# Side-chain substitutions in a minibinder against nucleoside 2-deoxyribosyltransferase

The target is a nucleoside 2-deoxyribosyltransferase from Halobacteria, or possibly one domain of it. The site is a largely acidic surface of helices, loops and a short strand, faced by helices 2 and 3 of a 94-residue minibinder.

Target sequence: MVHKLDMRIYFAAPLFCEAETTYNERVCGMLEERGHSVFLPQRDGYENLDDLLDDPDIDSVDEAKNEIFQLDRREILNADLLTAILDGQVPDEGVAVEIGIAHENDIPAIGLKTDQRNDPLNAMVFSPLEELTGSPAELVEAVQHYD

Starting binder: MSEGEKLTKEEIKERLKIVYELFKALEEAKFDAEEEGRRSLRLYRMLRRARRQARRQGLDDDEEIKELVREAREAKDEFMAKRKREVMEERARR

All structures and binding outcomes here are computed predictions, not measurements. Every substitution is in the binder, and each round builds on, and is compared with, the best design so far.

## Round 1: Met80 to Ala

With Met80 changed to Ala, the binder is predicted to bind more avidly. The methionine, in helix 3, rests against target Glu130, which alanine only grazes. Reduced contact does not explain the gain, though a small, helix-favoring residue may fit better beside this carboxylate. Ala80 is carried forward.

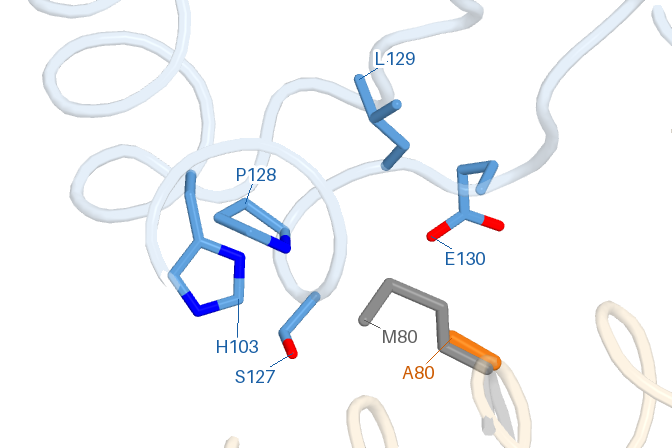
Met80 to Ala near target Leu129 and Glu130, with the old side chain gray, the new one orange and target residues blue. Each close-up shows one of several predicted models, with close polar atoms joined by dashes; the text follows the consensus of the predictions, so the two can differ.

## Round 2: Arg91 to Tyr

The Arg91 to Tyr variant shows greatly reduced predicted binding. Arginine, late in helix 3, forms salt bridges with target Glu131 and Glu138, whereas tyrosine merely brushes Glu131 and nearby residues. Losing the positive charge is the likely cost, and Arg91 stays.

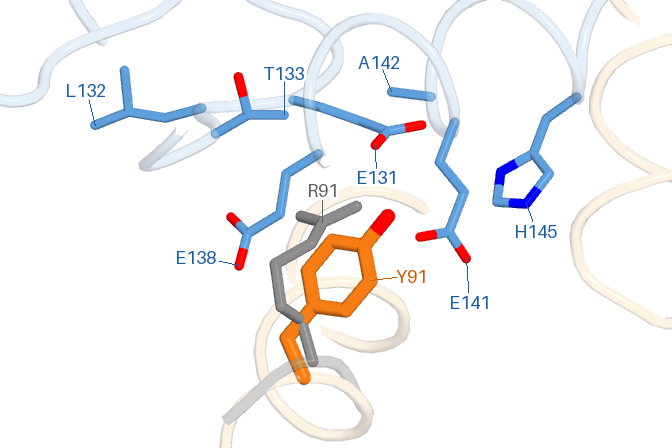
Arg91 to Tyr with target Glu131, Glu138 and His145.

## Round 3: Tyr44 to Phe, Arg48 to Tyr

Modeling suggests that changing Tyr44 to Phe and Arg48 to Tyr, both in helix 2, costs much affinity. Tyr44 hydrogen-bonds to target Glu130, which phenylalanine cannot do. Arg48 pairs with target Asp80 and hydrogen-bonds to the Asp106 backbone. The variant cannot be placed reliably on the target, and neither substitution is isolated or kept.

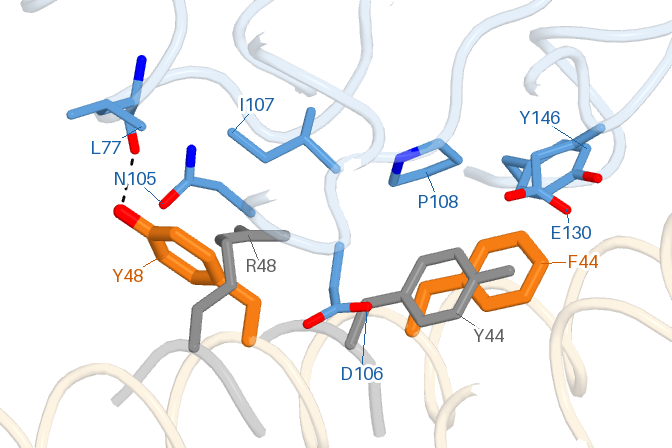
Tyr44 to Phe and Arg48 to Tyr near target Asp106, Pro108 and Glu130.

## Round 4: Arg48 to Leu

Changing Arg48 to Leu alone gives a large loss in computed affinity. No dependable binding position emerges. Leucine offers neither the charge for target Asp80 nor a side-chain donor for the Asp106 backbone, suggesting that Arg48 anchors the interface. It stays.

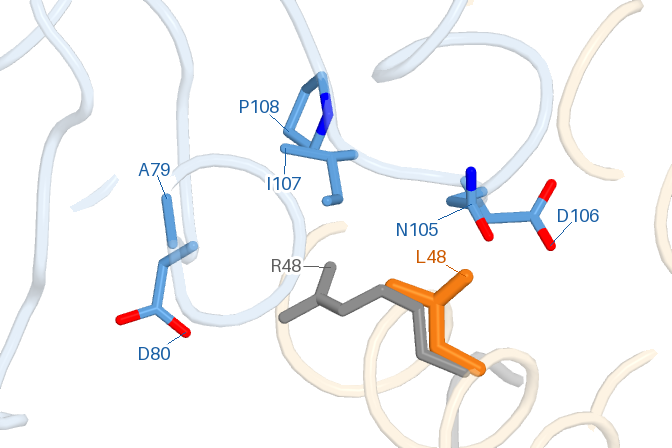
Arg48 to Leu, overlaid on the earlier design's pose, with target Asp80 and Asp106.

## Round 5: Lys84 to Arg

The Lys84 to Arg variant is expected to leave the binder about as able to bind as before. From helix 3, lysine hydrogen-bonds to the backbone of target Phe126 and Leu129, while arginine reaches that of Ser127 and Leu129. Either donor seems to suit this stretch, and Lys84 remains.

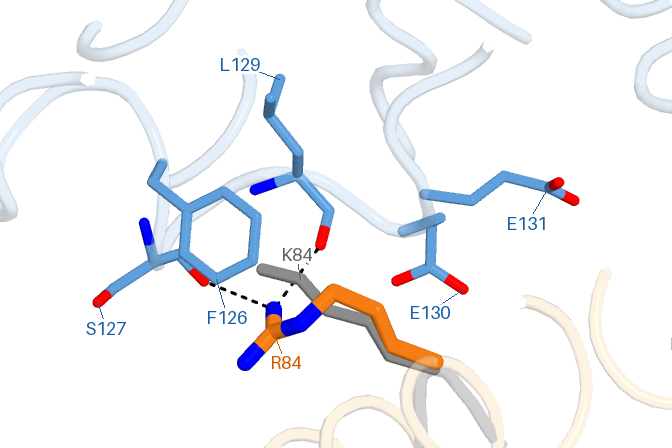
Lys84 to Arg with target Phe126, Ser127 and Leu129.

## Round 6: Arg48 to Met, Asp77 to Glu

The predicted affinity of the variant with Arg48 to Met and Asp77 to Glu comes out far behind. Its placement is uncertain. Asp77, in helix 3, only skims target His103 beforehand. Methionine, like leucine, cannot form a salt bridge with target Asp80, which could account for the loss, though Glu77 may contribute. Both are dropped.

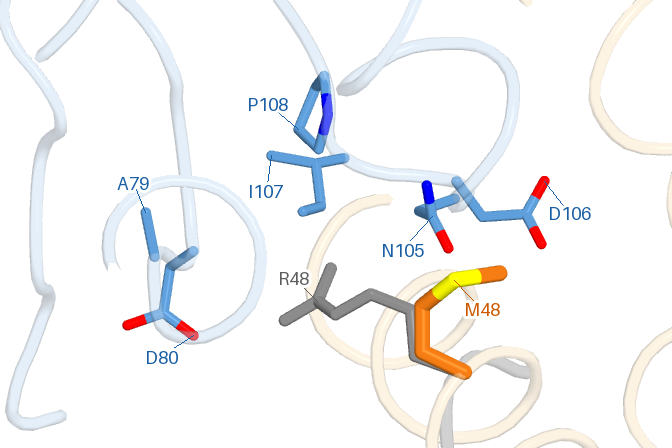
Arg48 to Met, overlaid on the earlier design's pose, near target Asp80 and Asp106.

## Round 7: Arg42 to Asp, Arg94 to Tyr

With Arg42 to Asp and Arg94 to Tyr, the model predicts far weaker binding. Position 42, in helix 2, has no lasting target contact either way. The terminal Arg94 forms a salt bridge with target Glu141, while tyrosine finds no stable partner. Both substitutions make the binder less positive, plausibly a drawback against an acidic surface. Neither is kept.

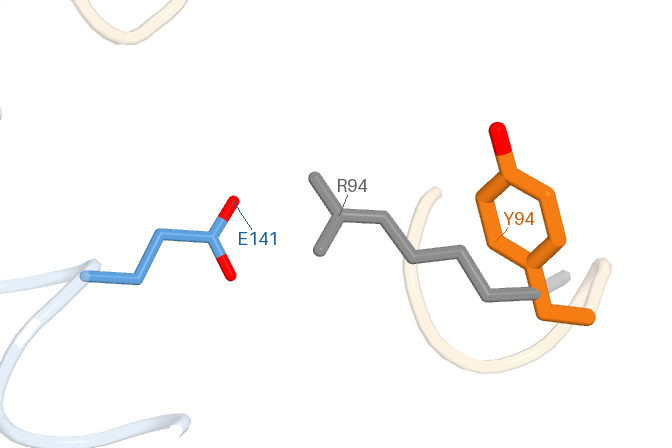
Arg94 to Tyr with target Glu141.

## Round 8: Arg45 to Glu, Arg91 to Leu

The variant with Arg45 to Glu and Arg91 to Leu shows sharply reduced binding in the model. It has no trustworthy docked position. Glutamate would put a negative charge in helix 2 where Arg45 pairs with target Asp80, and leucine cannot pair with target Glu131 or Glu138. Either could be responsible, and both are discarded.

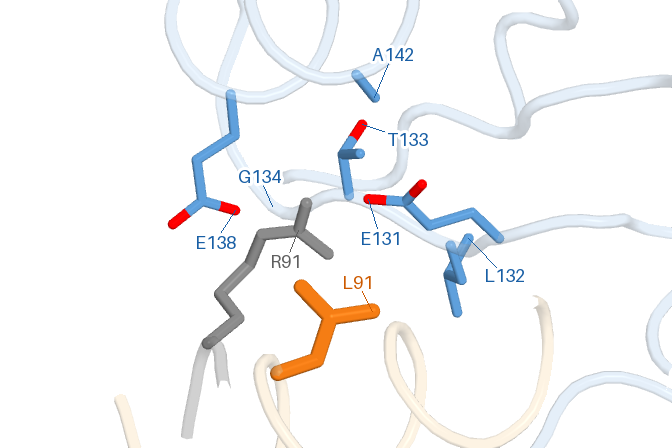
Arg91 to Leu, overlaid on the earlier design's pose, near target Glu131 and Glu138.

## Round 9: Arg55 to Ala, Lys84 to Arg

Modeling suggests that the binder gains affinity upon changing Arg55 to Ala and Lys84 to Arg. Arg84 again hydrogen-bonds to the backbone of target Ser127 and Leu129. Since it was neutral alone, Ala55 or the combination appears responsible. Position 55, in helix 2, makes no persistent target contact, but nearby binder Arg52 gains a hydrogen bond to the backbone of target Leu77, hinting at an indirect effect. Both substitutions are carried forward.

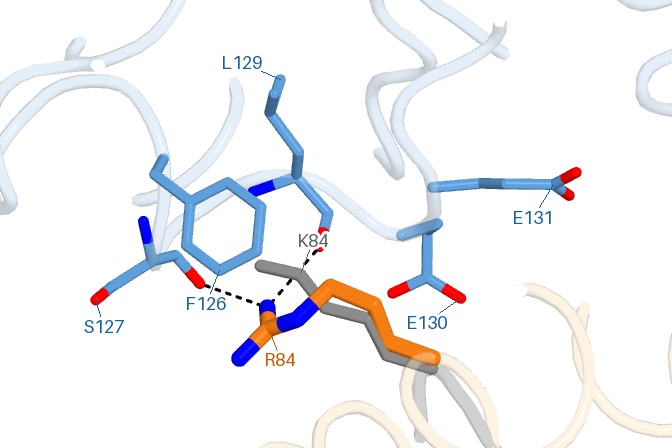
Lys84 to Arg beside target Phe126, Ser127, Leu129 and Glu130.

## Round 10: Arg83 to Phe, Arg91 to Tyr

Changing Arg83 to Phe and Arg91 to Tyr gives a loss in computed affinity. Arg83, in helix 3, lightly touches target Glu130, His145 and Tyr146, while phenylalanine lies against Glu131. Tyr91 hydrogen-bonds to target Glu131 and meets Thr133, but these contacts apparently do not make up for the lost salt bridges. Both arginines stay.

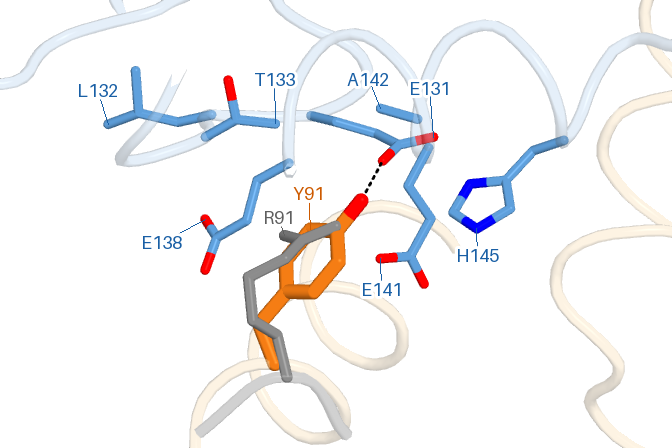
Arg91 to Tyr with target Glu131, Thr133 and Glu138.

## Round 11: Arg38 to Asn, Arg73 to Phe, Arg84 to Lys

Together, Arg38 to Asn, Arg73 to Phe and Arg84 to Lys are expected to leave the binder far less able to bind. The modelled complex is unreliable. Arg38, in helix 2, contacts target His145 and Asp147, and Arg73, in helix 3, forms salt bridges with target Glu104 and Asp106. Lysine served at 84 earlier, so the other substitutions are likelier causes. None is kept.

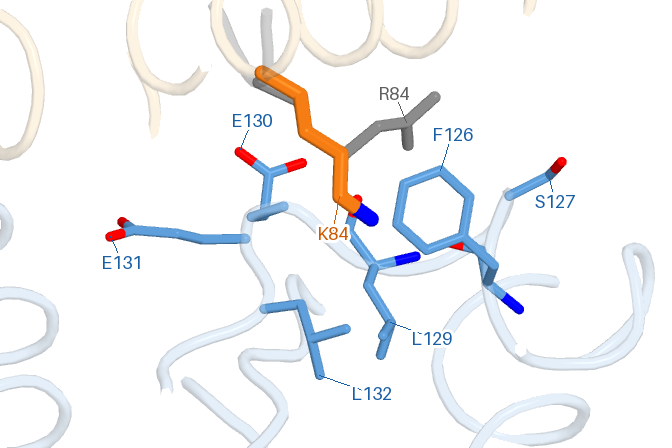
Arg84 to Lys, overlaid on the earlier design's pose, near target Phe126, Ser127 and Leu129.

## Round 12: Glu34 to Asn, Gln53 to Asn

The predicted affinity of the variant with Glu34 to Asn and Gln53 to Asn, both in helix 2, comes out about even. Either residue at 34 leans on target His145, so the charge seems dispensable. Position 53 has no regular target contact before or after. Neither substitution is adopted.

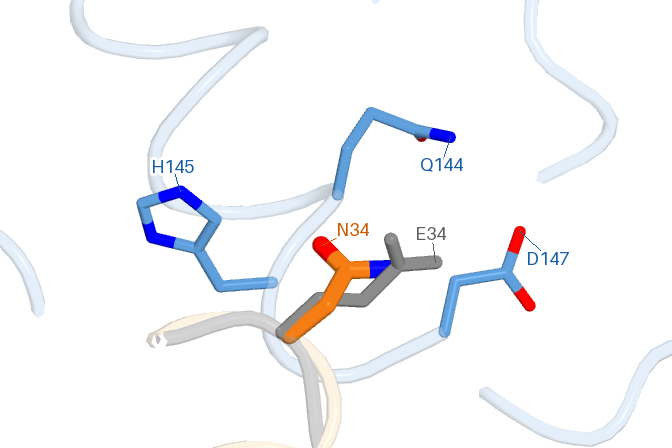
Glu34 to Asn with target Gln144, His145 and Asp147.

## Round 13: Ala33 to Leu, Arg45 to Tyr

With Ala33 to Leu and Arg45 to Tyr, the binder is predicted to bind much less avidly. No convincing binding arrangement is found. Leucine adds bulk in helix 2 where alanine meets target His145, and tyrosine removes the charge paired with target Asp80. The loss echoes round 8, but Arg45 is isolated in neither. Both are dropped.

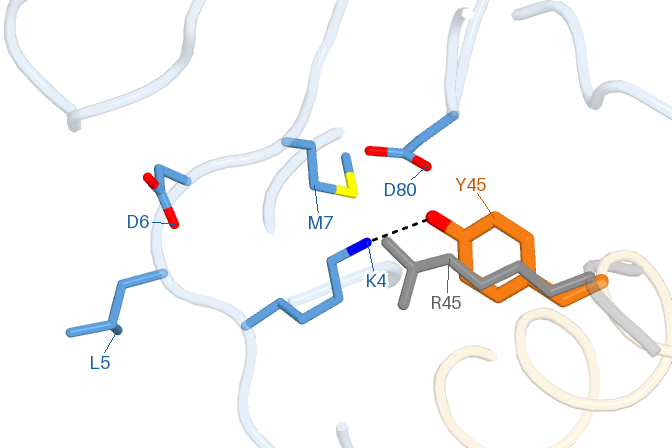
Arg45 to Tyr near target Met7 and Asp80.

## Round 14: Arg83 to Phe

The Arg83 to Phe variant shows reduced predicted binding. As in round 10, the ring settles against target Glu131. Although arginine makes only glancing contacts, its charge probably suits the neighboring target Glu130 and Glu131 better. Arg83 stays.

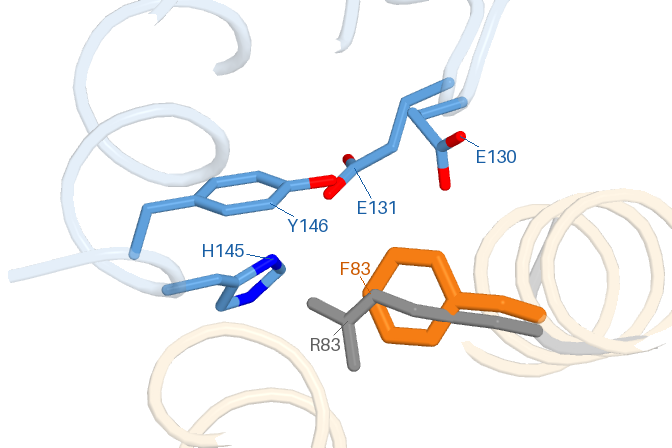
Arg83 to Phe with target Glu130, Glu131, His145 and Tyr146.

## Round 15: Glu34 to Trp, Tyr44 to His, Arg91 to Tyr

Modeling suggests a large loss of affinity upon changing Glu34 to Trp, Tyr44 to His and Arg91 to Tyr. The binder's position is unresolved. Tryptophan adds bulk near target His145, and histidine shortens the ring facing target Glu130. Tyr91 was very costly alone and could suffice to explain this, leaving the others unjudged. None is kept.

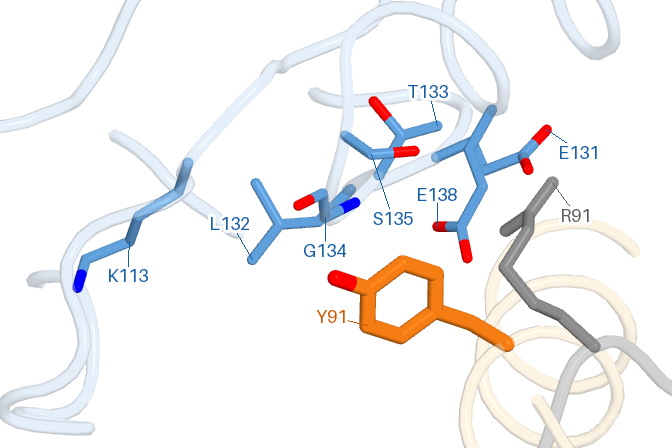
Arg91 to Tyr, overlaid on the earlier design's pose, near target Glu131 and Glu138.

## Round 16: Ala33 to Leu, Tyr44 to His, Val87 to Thr

Combining Ala33 to Leu, Tyr44 to His and Val87 to Thr gives a gain in computed affinity. Leu33 keeps contact with target His145, and Thr87, in helix 3, with target Glu131. Like tyrosine, His44 lies against target Asp106 and Pro108 and hydrogen-bonds to Glu130. Binder Ser40 gains a hydrogen bond to that glutamate, and binder Ala80 and Arg83 close in on it. The smaller ring may make room, but no substitution can be credited alone. All are carried forward.

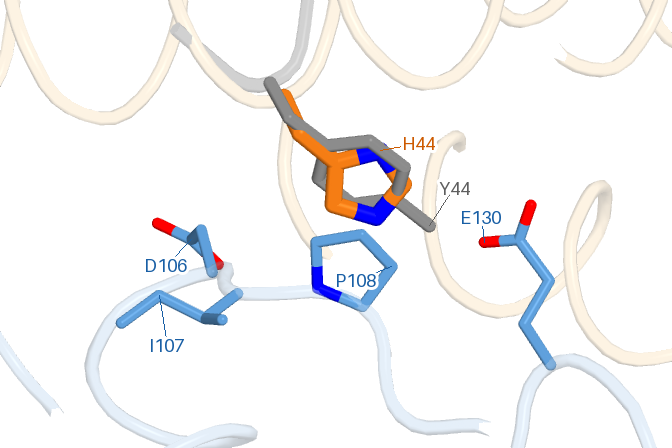
Tyr44 to His with target Asp106, Pro108 and Glu130.

## Round 17: Arg83 to Phe, Arg91 to Tyr

On this background, Arg83 to Phe with Arg91 to Tyr is expected to leave the binder far less able to bind. Arg83 now forms salt bridges with target Glu130 and Glu131 and hydrogen-bonds to Tyr146, while Arg91 pairs with Glu131. The rings touch the target but replace none of these bonds. Arg83's fuller role may explain why the loss exceeds that in round 10. Both are discarded.

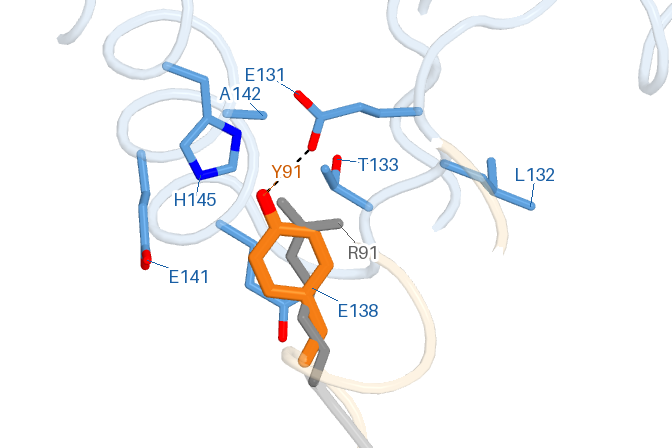
Arg91 to Tyr beside target Glu131, Thr133 and Glu138.

## The final design

The best design overall comes from round 16 and carries Leu33, His44, Ala55, Ala80, Arg84 and Thr87. Its interface is modelled with confidence, and its predicted binding is far better than the starting design's.

Final binder: MSEGEKLTKEEIKERLKIVYELFKALEEAKFDLEEEGRRSLRLHRMLRRARRQAARQGLDDDEEIKELVREAREAKDEFAAKRRRETMEERARR

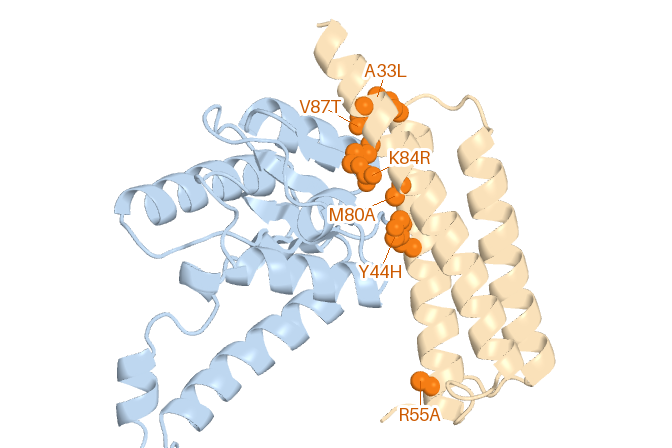
The final complex, with the target pale blue, the binder pale orange and side chains that differ from the start as orange spheres.

## What this target wants

The predictions favor positive side chains facing the target's carboxylates. Single substitutions support binder Arg48 at target Asp80 and the Asp106 backbone, Arg83 at Glu130 and Glu131, and Arg91 near Glu131 and Glu138. Evidence from combined substitutions also favors keeping binder Arg45 at target Asp80, Arg73 at Glu104 and Asp106, and Arg94 at Glu141.

Around target Glu130, the models favor a small residue at binder position 80 and accommodate a hydrogen-bonding ring at 44, with histidine in the best design. Binder position 84 takes lysine or arginine to engage the target backbone around Leu129, while 33 and 34 tolerate some variation beside target His145.

The main thing the predictions disfavor is trading a salt-bridging arginine for an aromatic, aliphatic or acidic residue, even where the replacement still touches the target.